The patch this antibody Fv covers on its target, the gastropod large ribosomal subunit protein mL53, is built from two helices, a strand and nearby loops. One helix offers mostly nonpolar side chains, while the other mixes acidic, aliphatic and aromatic ones. Every structure and binding effect described here is a computational prediction, not a measurement.

The target: MAFAIRKATTYLIKRMHLRPVRRVKFTFDPYMKNAVSIRDVASTLHMPDILETNQGTLLKFDIKSDRSEPQMDVEFNDGHKLIFKTGHLTQLEILDYLYELVDEKDPKKSEGPEIATKSSKIGKMKGKKK

The starting design: VH: EVQLVQSGAEVKKPGSSVKVSCKASGGTFSSSSFSWVRQAPGQGLEWMGAIMVKFNLANYAQKFQGRVTITADESTSTAYMELSSLRSEDTAVYYCARRAEGPIALQYWGQGTLVTVSS VL: NFMLTQPHSVSESPGKTVTISCTRSSGGDDRLRVQWYQQRPGSAPTTVIYENNERPSGVPDRFSGSIDSSSNSASLTISGLKTEDEADYYCQSHGDGIYSDVFGGGTKLTVL

In silico complex, binder last:
Amino acid sequence: MAFAIRKATTYLIKRMHLRPVRRVKFTFDPYMKNAVSIRDVASTLHMPDILETNQGTLLKFDIKSDRSEPQMDVEFNDGHKLIFKTGHLTQLEILDYLYELVDEKDPKKSEGPEIATKSSKIGKMKGKKK
Amino acid sequence: EVQLVQSGAEVKKPGSSVKVSCKASGGTFSSSSFSWVRQAPGQGLEWMGAIMVKFNLANYAQKFQGRVTITADESTSTAYMELSSLRSEDTAVYYCARRAEGPIALQYWGQGTLVTVSS
Amino acid sequence: NFMLTQPHSVSESPGKTVTISCTRSSGGDDRLRVQWYQQRPGSAPTTVIYENNERPSGVPDRFSGSIDSSSNSASLTISGLKTEDEADYYCQSHGDGIYSDVFGGGTKLTVL
């Protein structure tokens, strides 16, 4: 179980991106035990490889001291908004839900299986992915 | 729209196994999770386990650990629950269910599959 | 690992209001989060409340939910009772572990 969870988490982290994401707000009280998972997700989304996927994405923290329940608010470029109430969710579950949406809304997904070449076409092709 | 259609009722002998299917339509199967919940006659809902399809990662209730296997087949958009070493107390309606995006509620339920275990 | 406890049955007359409780056993530091399902005889459950107090589309506004953190409990309230509300009602929370669920024992609502 623990190895499979780590493998699945690593898979999602390696593929995670912010291309369709306009902003993310992390609200939590750092002294609450149930804020560990949202803090782990926040750390993941601040990784350089992920930040580079969309330098325009605004990542904001709202740190509380009043035992507020942890919450992650995600706004996509298309105006879709999600609220993740993360208090009972693991890092893997939060990343899984988030990845489903960023994958679905990924503007690069429309490139299909076309093989990018290093030359030959008039315009440059963006790298496939994903 | 998401729909879950389960396999038909089964009659089984004690000690045998049953494998219930749950065919999903609508939504994206590979990025979904599916839960299995059973209900004995006149009793409440009992969670058995769930699967994250993308990772083939199943989590089981301790009561069923060792007897239940939950799998999924992306090519047919079908989730499966197999329960082995059947006993008479395993007689129940078995439901598959899928979570709505974002909320943690089980929003989409199959019609249920009656499994009767009798000698 | 916790349990959700519901009354076995409740009854009330048409047009009146009923409240069904759901109490979490040993409470942690975390806020209780509860979903409510309605199940009519012979049918699969359907969601009537999620995230304590949210109604899915199509659920009448006479269904409402609340929590009471001091008593570690949730409540489903049905006002303006109709005979079609006669059903079993289950509360549910996220359990320990990936996609784990804990259900209450269920409450039979009778509308007399």
């Amino acid at each position: 179980m623990a190895f499979a969870i780590r493998k699945a988490t690593t898979y999602l982290i390696k593929r995670m991106h912010l291309r369709p994401v306009r902003r993310v707000k992390f609200t939590f009280d750092p002294y609450m035990k149930n804020a560990v998972s949202i803090r782990d997700v926040a750390s993941t989304l601040h990784m350089p490889d992920i930040l580079e996927t969309n330098q325009g994405t605004l990542l904001k923290f709202d740190i509380k001291s009043d035992r507020s329940e942890p919450q992650m608010d995600v706004e996509f470029n298309d105006g879709h908004k999600l609220i993740f109430k993360t208090g009972h969710l693991t890092q893997l579950e939060i990343l899984d839900y988030l990845y489903e949406l960023v994958d679905e809304k990924d503007p690069k997904k429309s490139e299909g299986p076309e093989i990018a070449t290093k030359s030959s076409k008039i315009g440059k092709m963006k790298g496939k992915k994903k | 729209e998401v729909q879950l259609v389960q396999s038909g009722a089964e009659v089984k002998k004690p000690g045998s196994s049953v494998k219930v299917s749950c065919k999903a339509s609508g939504g994206t199967f590979s990025s979904s999770s599916f839960s299995w919940v059973r209900q004995a006659p006149g009793q409440g809902l009992e969670w058995m386990g769930a699967i994250m399809v993308k990772f083939n990662l199943a989590n089981y209730a301790q009561k069923f650990q060792g007897r239940v296997t939950i799998t999924a087949d992306e090519s047919t958009s079908t989730a499966y629950m197999e329960l082995s070493s059947l006993r008479s107390e395993d007689t129940a309606v078995y439901y598959c269910a899928r979570r709505a995006e974002g909320p943690i509620a089980l929003q989409y339920w199959g019609q249920g599959t009656l499994v009767t275990v009798s000698s | 690992n916790f349990m959700l406890t519901q009354p076995h049955s409740v009854s009330e007359s048409p047009g009146k209001t009923v409240t069904i409780s759901c109490t979490r056993s040993s409470g942690g530091d975390d806020r209780l989060r509860v979903q409510w399902y309605q199940q009519r005889p012979g049918s699969a459950p359907t969601t009537v409340i999620y995230e304590n107090n949210e109604r899915p589309s199509g659920v009448p506004d006479r269904f409402s939910g609340s929590i009471d953190s001091s008593s570690n409990s949730a409540s489903l309230t049905i006002s303006g009772l109709k005979t079609e509300d006669e059903a079993d009602y289950y509360c549910q929370s996220h359990g320990d572990g990936i996609y784990s669920d804990v259900f209450g024992g269920g409450t039979k609502l009778t509308v007399l």

Binder residues carry H: for the heavy chain or L: for the light chain, and target residues have no prefix. Numbering is sequential along each chain. At the start, CDR-H2 lies across both helices, CDR-L3 gathers around E93, and CDR-L1 reaches E69. Each mutant is made from the best design so far and compared with it.

Problem: Does L:G97L improve binding to the target?

Solution: No, it makes predicted binding far worse. L:G97 in CDR-L3 only grazes E93, but its neighbours L:I98 and L:Y99 press against that residue. With leucine, the binder has no reliable placement on the target. Glycine fits tight spaces and unusual backbone angles, so it may be what lets this loop take its shape.

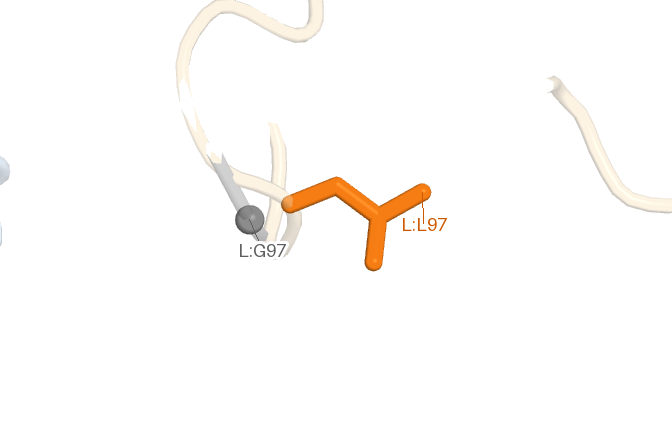
L:G97L laid onto the earlier pose, with the old residue gray and the new one orange; target residues, blue in close-ups, are too distant to appear here. Only one of the repeated predictions is pictured each time, with dashes for its possible hydrogen bonds; a bond that most other predictions lack is treated as absent in the text.

Problem: Does H:S31R reduce the binder's affinity for the target?

Solution: No, predicted affinity seems steady. Serine and arginine both rest against E100 from CDR-H1, and the added positive charge forms no salt bridge. Elsewhere, H:L57 meets A4 and H:G102 makes a backbone hydrogen bond to Y97, without a clear benefit. Serine stays.

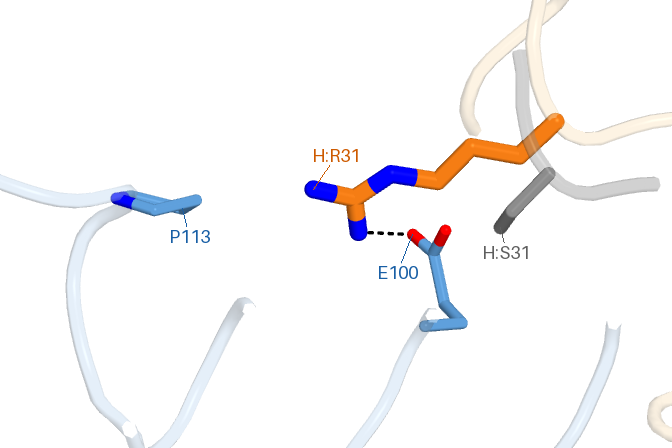
H:S31R with target residues E100 and P113.

Problem: Does the H:F55Y mutant bind more tightly than the best design so far?

Solution: No, it is predicted to bind far less tightly. H:F55 in CDR-H2 nestles against A8, Y11 and L12. Tyrosine adds only a hydroxyl, yet the mutant has no convincing docked position. A likely reason is that this nonpolar patch would strip water from the hydroxyl without offering it a partner.

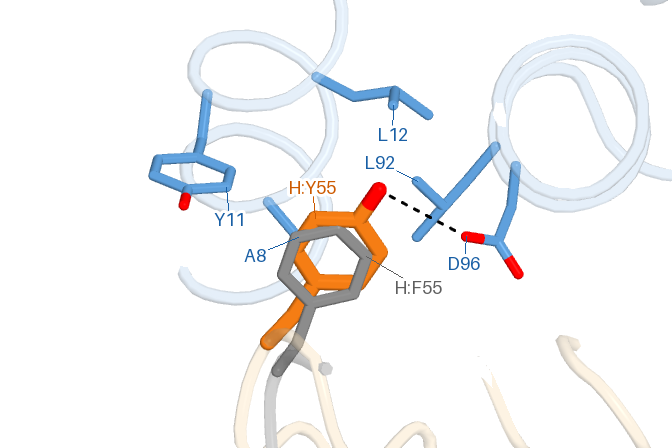
H:F55Y among target residues A8, Y11, L12, L92 and D96.

Problem: Does the binder bind the target better with H:R99V?

Solution: No, computed binding is far worse. H:R99 in CDR-H3 hardly reaches Y97, so direct contacts do not explain why the complex becomes uncertain with valine. The long, charged arginine may support the loop in a way that a short, branched side chain cannot.

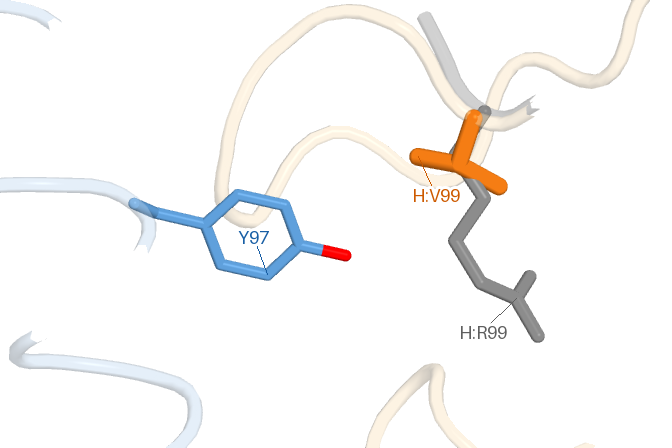
H:R99V laid onto the earlier pose, with target residue Y97.

Problem: Rank H:F55Y plus H:I104L against the best design so far: which binds more strongly?

Solution: The best design so far, by a wide predicted margin. H:I104 in CDR-H3 only brushes L89, whereas H:F55 sits against the nonpolar helix, and the double mutant finds no dependable pose. The tyrosine is damaging enough alone, so this says little about the leucine except that it brings no rescue.

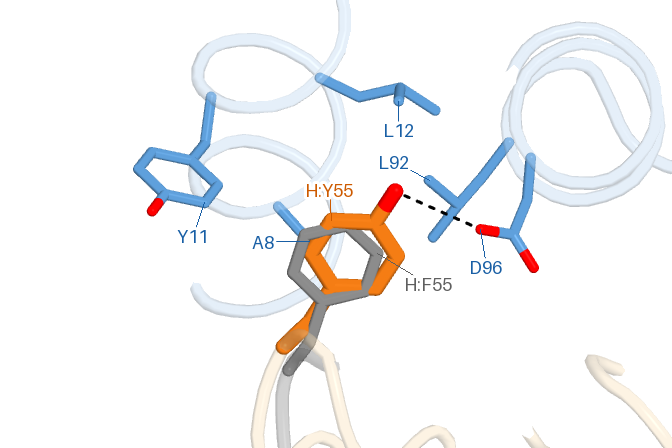
H:F55Y in this double mutant, with target residues A8, Y11, L12, L92 and D96.

Problem: Should the H:S31A mutant bind worse than the best design so far?

Solution: No, it is expected to bind about the same. Alanine leans on E100 as serine does, and H:K54 picks up a salt bridge with D96. Since arginine is also tolerated, the serine hydroxyl looks dispensable. The starting design remains the best design so far.

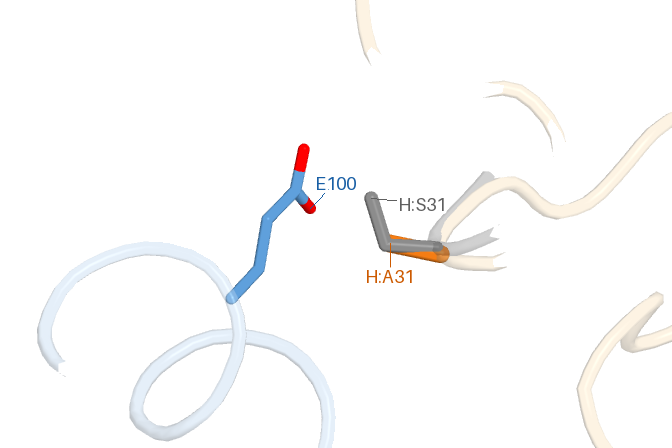
H:S31A with target residue E100.

Problem: Does H:F55I together with H:P103Q improve binding?

Solution: No, the pair makes predicted binding far worse. Isoleucine is nonpolar but lacks the flat ring that meets A8, Y11 and L12. In CDR-H3, a flexible, polar glutamine replaces a rigid proline that skims Y97. No trustworthy complex emerges, and either mutation could be responsible.

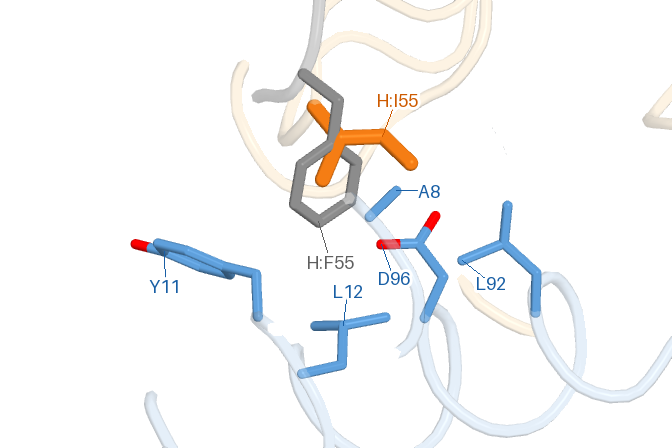
H:F55I laid onto the earlier pose, with target residues A8, Y11, L12, L92 and D96.

Problem: Does H:F55Y combined with H:R98G reduce affinity?

Solution: Yes, computed affinity decreases. H:R98 in CDR-H3 has no lasting contact with the target, and the mutant's placement is too uncertain to show new ones. The tyrosine could account for the loss, leaving the glycine's own effect unknown.

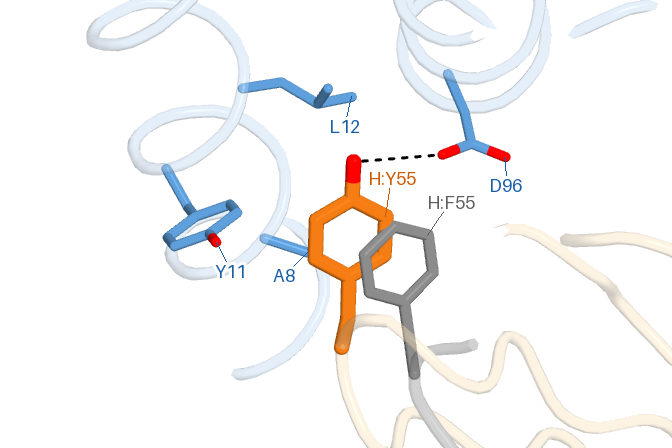
H:F55Y with target residues A8, Y11, L12 and D96.

Problem: Does the H:K54M mutant bind more tightly than the best design so far?

Solution: No, far less tightly in the prediction. H:K54 in CDR-H2 lies against the target's Y99, near the acidic D96 and E100. Methionine keeps a long side chain but drops the charge, and the binder no longer settles into a clear position. This suggests that attraction to the acidic helix matters beyond the packing.

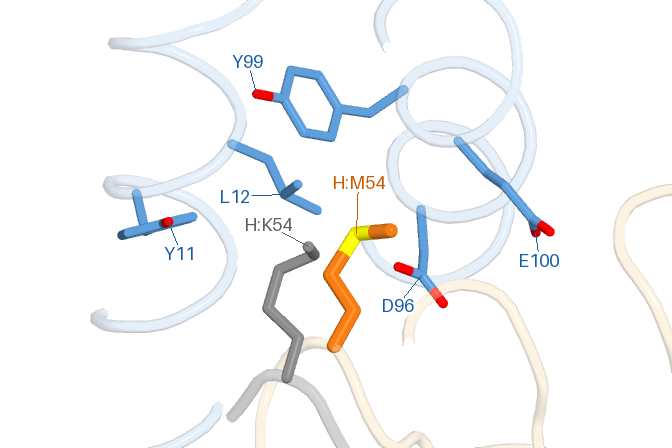
H:K54M laid onto the earlier pose, with target residues Y11, L12, D96, Y99 and E100.

Problem: Does the binder bind the target better with H:L57F?

Solution: No, modelled binding is worse. H:L57 in CDR-H2 touches M1, and with phenylalanine the binding mode is unresolved. Both side chains are nonpolar, so the larger, stiffer ring may simply fit less well. The starting design still stands.

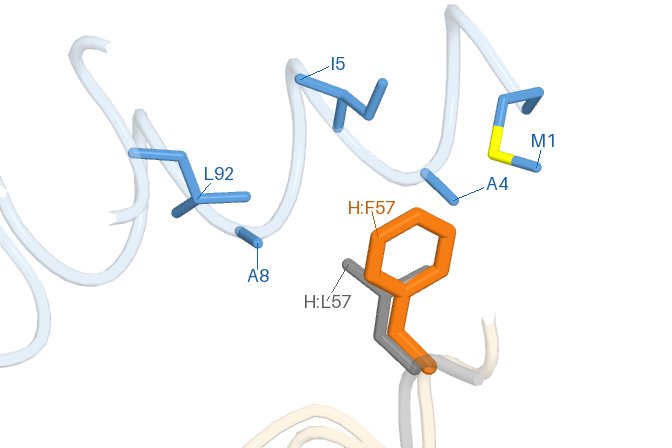
H:L57F with target residues M1, A4, I5, A8 and L92.

Problem: Rank L:H94K against the best design so far: which binds more strongly?

Solution: The mutant is predicted to be stronger. In CDR-L3, histidine rests on H88 and hydrogen bonds to E93. Lysine forms a salt bridge with E93, hydrogen bonds to the backbone of H88, and lies along H88 and L89. Its reach and dependable positive charge probably suit this acidic spot better than a mostly neutral ring. L:H94K is carried forward.

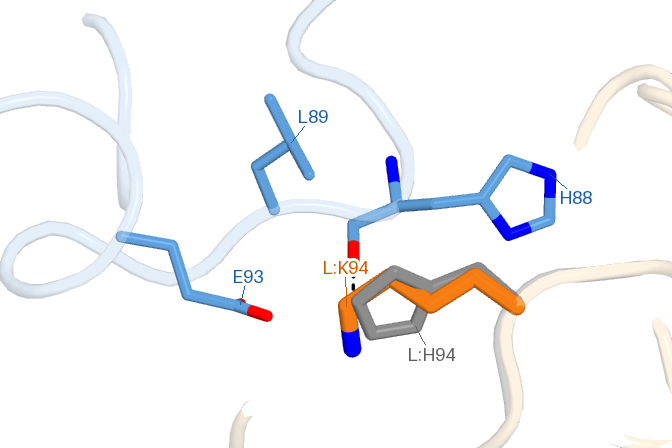
L:H94K with target residues H88, L89 and E93.

Problem: Should the H:P103L mutant bind worse than the best design so far?

Solution: No, it is expected to bind far better. With L:K94 in place, the CDR-H3 proline contacts L89 and Y97. Leucine keeps both and also reaches F84 and E93, plausibly filling a largely hydrophobic hollow more completely. The binder shifts, so that H:E101 hydrogen bonds to H80 and meets L82, and H:K54 settles against Y99, while L:K94 leaves L89. H:P103L is kept.

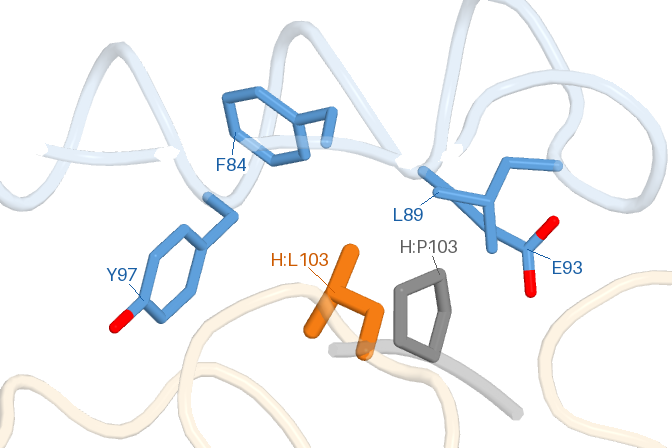
H:P103L with target residues F84, L89, E93 and Y97.

Problem: Does H:L103G improve binding to the target?

Solution: No, it makes predicted binding far worse. Leucine's packing against F84, L89, E93 and Y97 dwindles to a faint touch on Y97. The binder moves, and H:E101 loses H80, L82 and Y97. New hydrogen bonds from L:R33 and L:K94 to the target's backbone do not compensate. Nonpolar bulk appears to be what this position needs, and leucine stays.

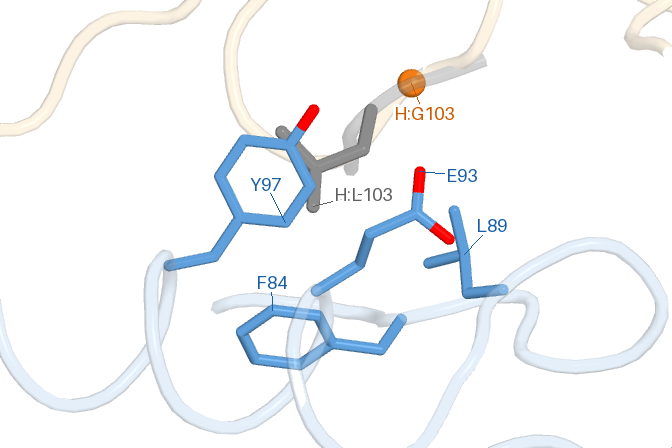
H:L103G with target residues F84, L89, E93 and Y97.

Problem: Does H:E101Q reduce the binder's affinity?

Solution: Yes, predicted affinity drops sharply. This CDR-H3 glutamate hydrogen bonds to H80 and lies against H80, L82 and Y97. Glutamine bonds to E100 instead, and in the altered pose H:L103 loses L89, E93 and Y97. The two side chains are similar in size, so the carboxylate probably helps hold the loop where the leucine can pack. Glutamate is retained.

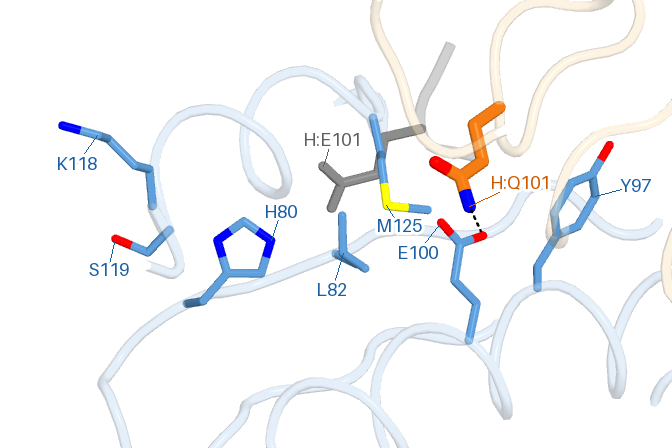
H:E101Q with target residues including H80, L82, Y97 and E100.

Problem: Does the mutant with H:I104L and L:R31D bind more tightly than the best design so far?

Solution: No, it is computed to bind far less tightly. H:I104 only skims K85 and L89, and leucine makes fuller contact, with H88 and L89. In CDR-L1, however, the arginine beside E69 becomes an aspartate, which gains a backbone hydrogen bond to H88 but sets acid against acid. The binder also shifts, taking H:K54 off Y99 and moving H:E101 from H80 and L82 toward the like-charged E100. Repulsion is a plausible cause, though neither mutation is tested alone. Both are dropped.

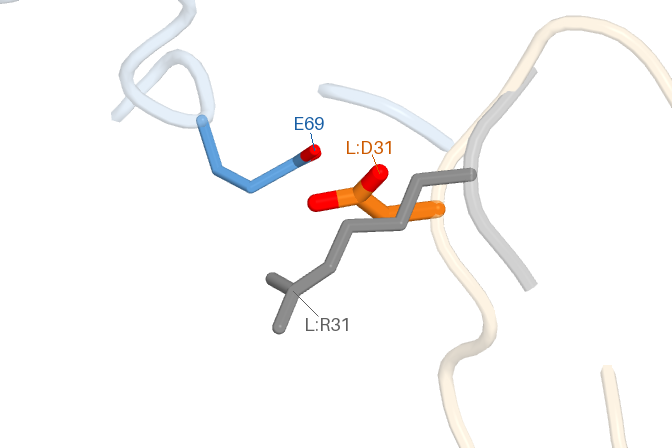
L:R31D with target residue E69.

Problem: Does the binder bind the target better with H:G27D and H:K54R?

Solution: Yes, predicted binding is better. Arginine keeps the lysine's contact with Y99, and its broad charged tip forms salt bridges with D96 and E100. Elsewhere, H:M52 gains E93 and H:I104 closes on L89, while L:Y99 loses its hydrogen bond to D96. In CDR-H1, neither H:G27 nor H:D27 holds a contact with the target. Arginine is the likelier contributor, consistent with the loss on removing this charge, but the gain belongs to the pair. Both are kept.

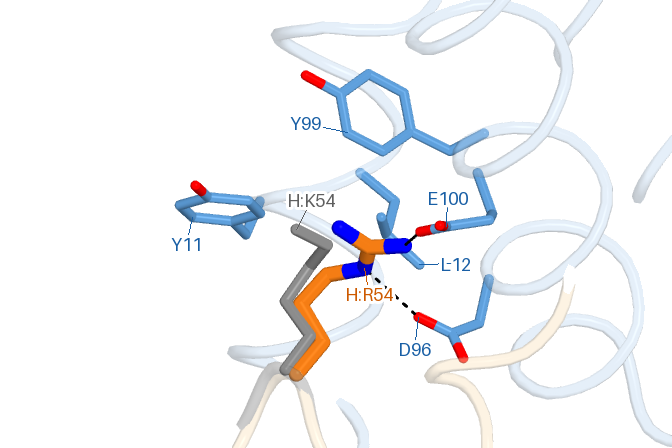
H:K54R with target residues Y11, L12, D96, Y99 and E100.

The best design overall carries H:G27D, H:K54R, H:P103L and L:H94K. It has a confidently modelled interface and is predicted to bind far better than the starting design.

Its sequence: VH: EVQLVQSGAEVKKPGSSVKVSCKASGDTFSSSSFSWVRQAPGQGLEWMGAIMVRFNLANYAQKFQGRVTITADESTSTAYMELSSLRSEDTAVYYCARRAEGLIALQYWGQGTLVTVSS VL: NFMLTQPHSVSESPGKTVTISCTRSSGGDDRLRVQWYQQRPGSAPTTVIYENNERPSGVPDRFSGSIDSSSNSASLTISGLKTEDEADYYCQSKGDGIYSDVFGGGTKLTVL

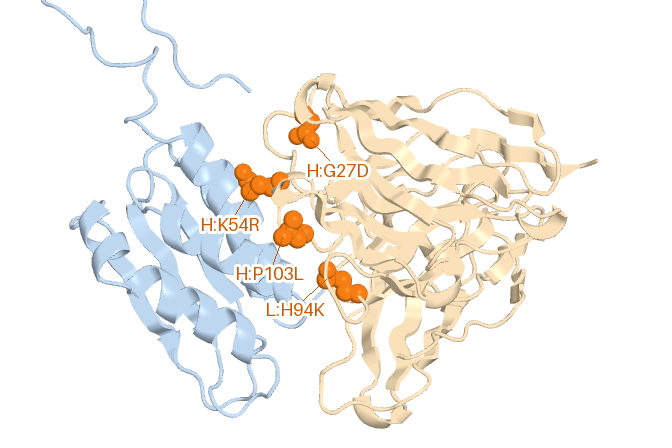
The whole final complex, with the target pale blue, the binder pale orange and the side chains that differ from the start as orange spheres.

The predictions favor a binder that covers this target's hydrophobic patches with well-fitting nonpolar side chains: phenylalanine at H:55 against A8, Y11 and L12, leucine at H:57 beside M1, and leucine at H:103 among F84, L89 and Y97. Around these, they favor positive charge facing the target's acids, with lysine at L:94 for E93 and arginine at H:54, tested only alongside H:D27, for D96 and E100. The CDR-L1 arginines remain beside E69. At H:101 the preference is for glutamate, which hydrogen bonds to H80 and Y97.

H:31 accepts serine, alanine or arginine about equally. The changes to avoid, by these predictions, are a hydroxyl on the H:55 ring, phenylalanine at H:57, loss of charge at H:54 or H:101, loss of the side chain at H:103, and probably an acid next to E69. L:G97 and H:R99 are also worth preserving, since they make little contact with the target but may shape the loops that do.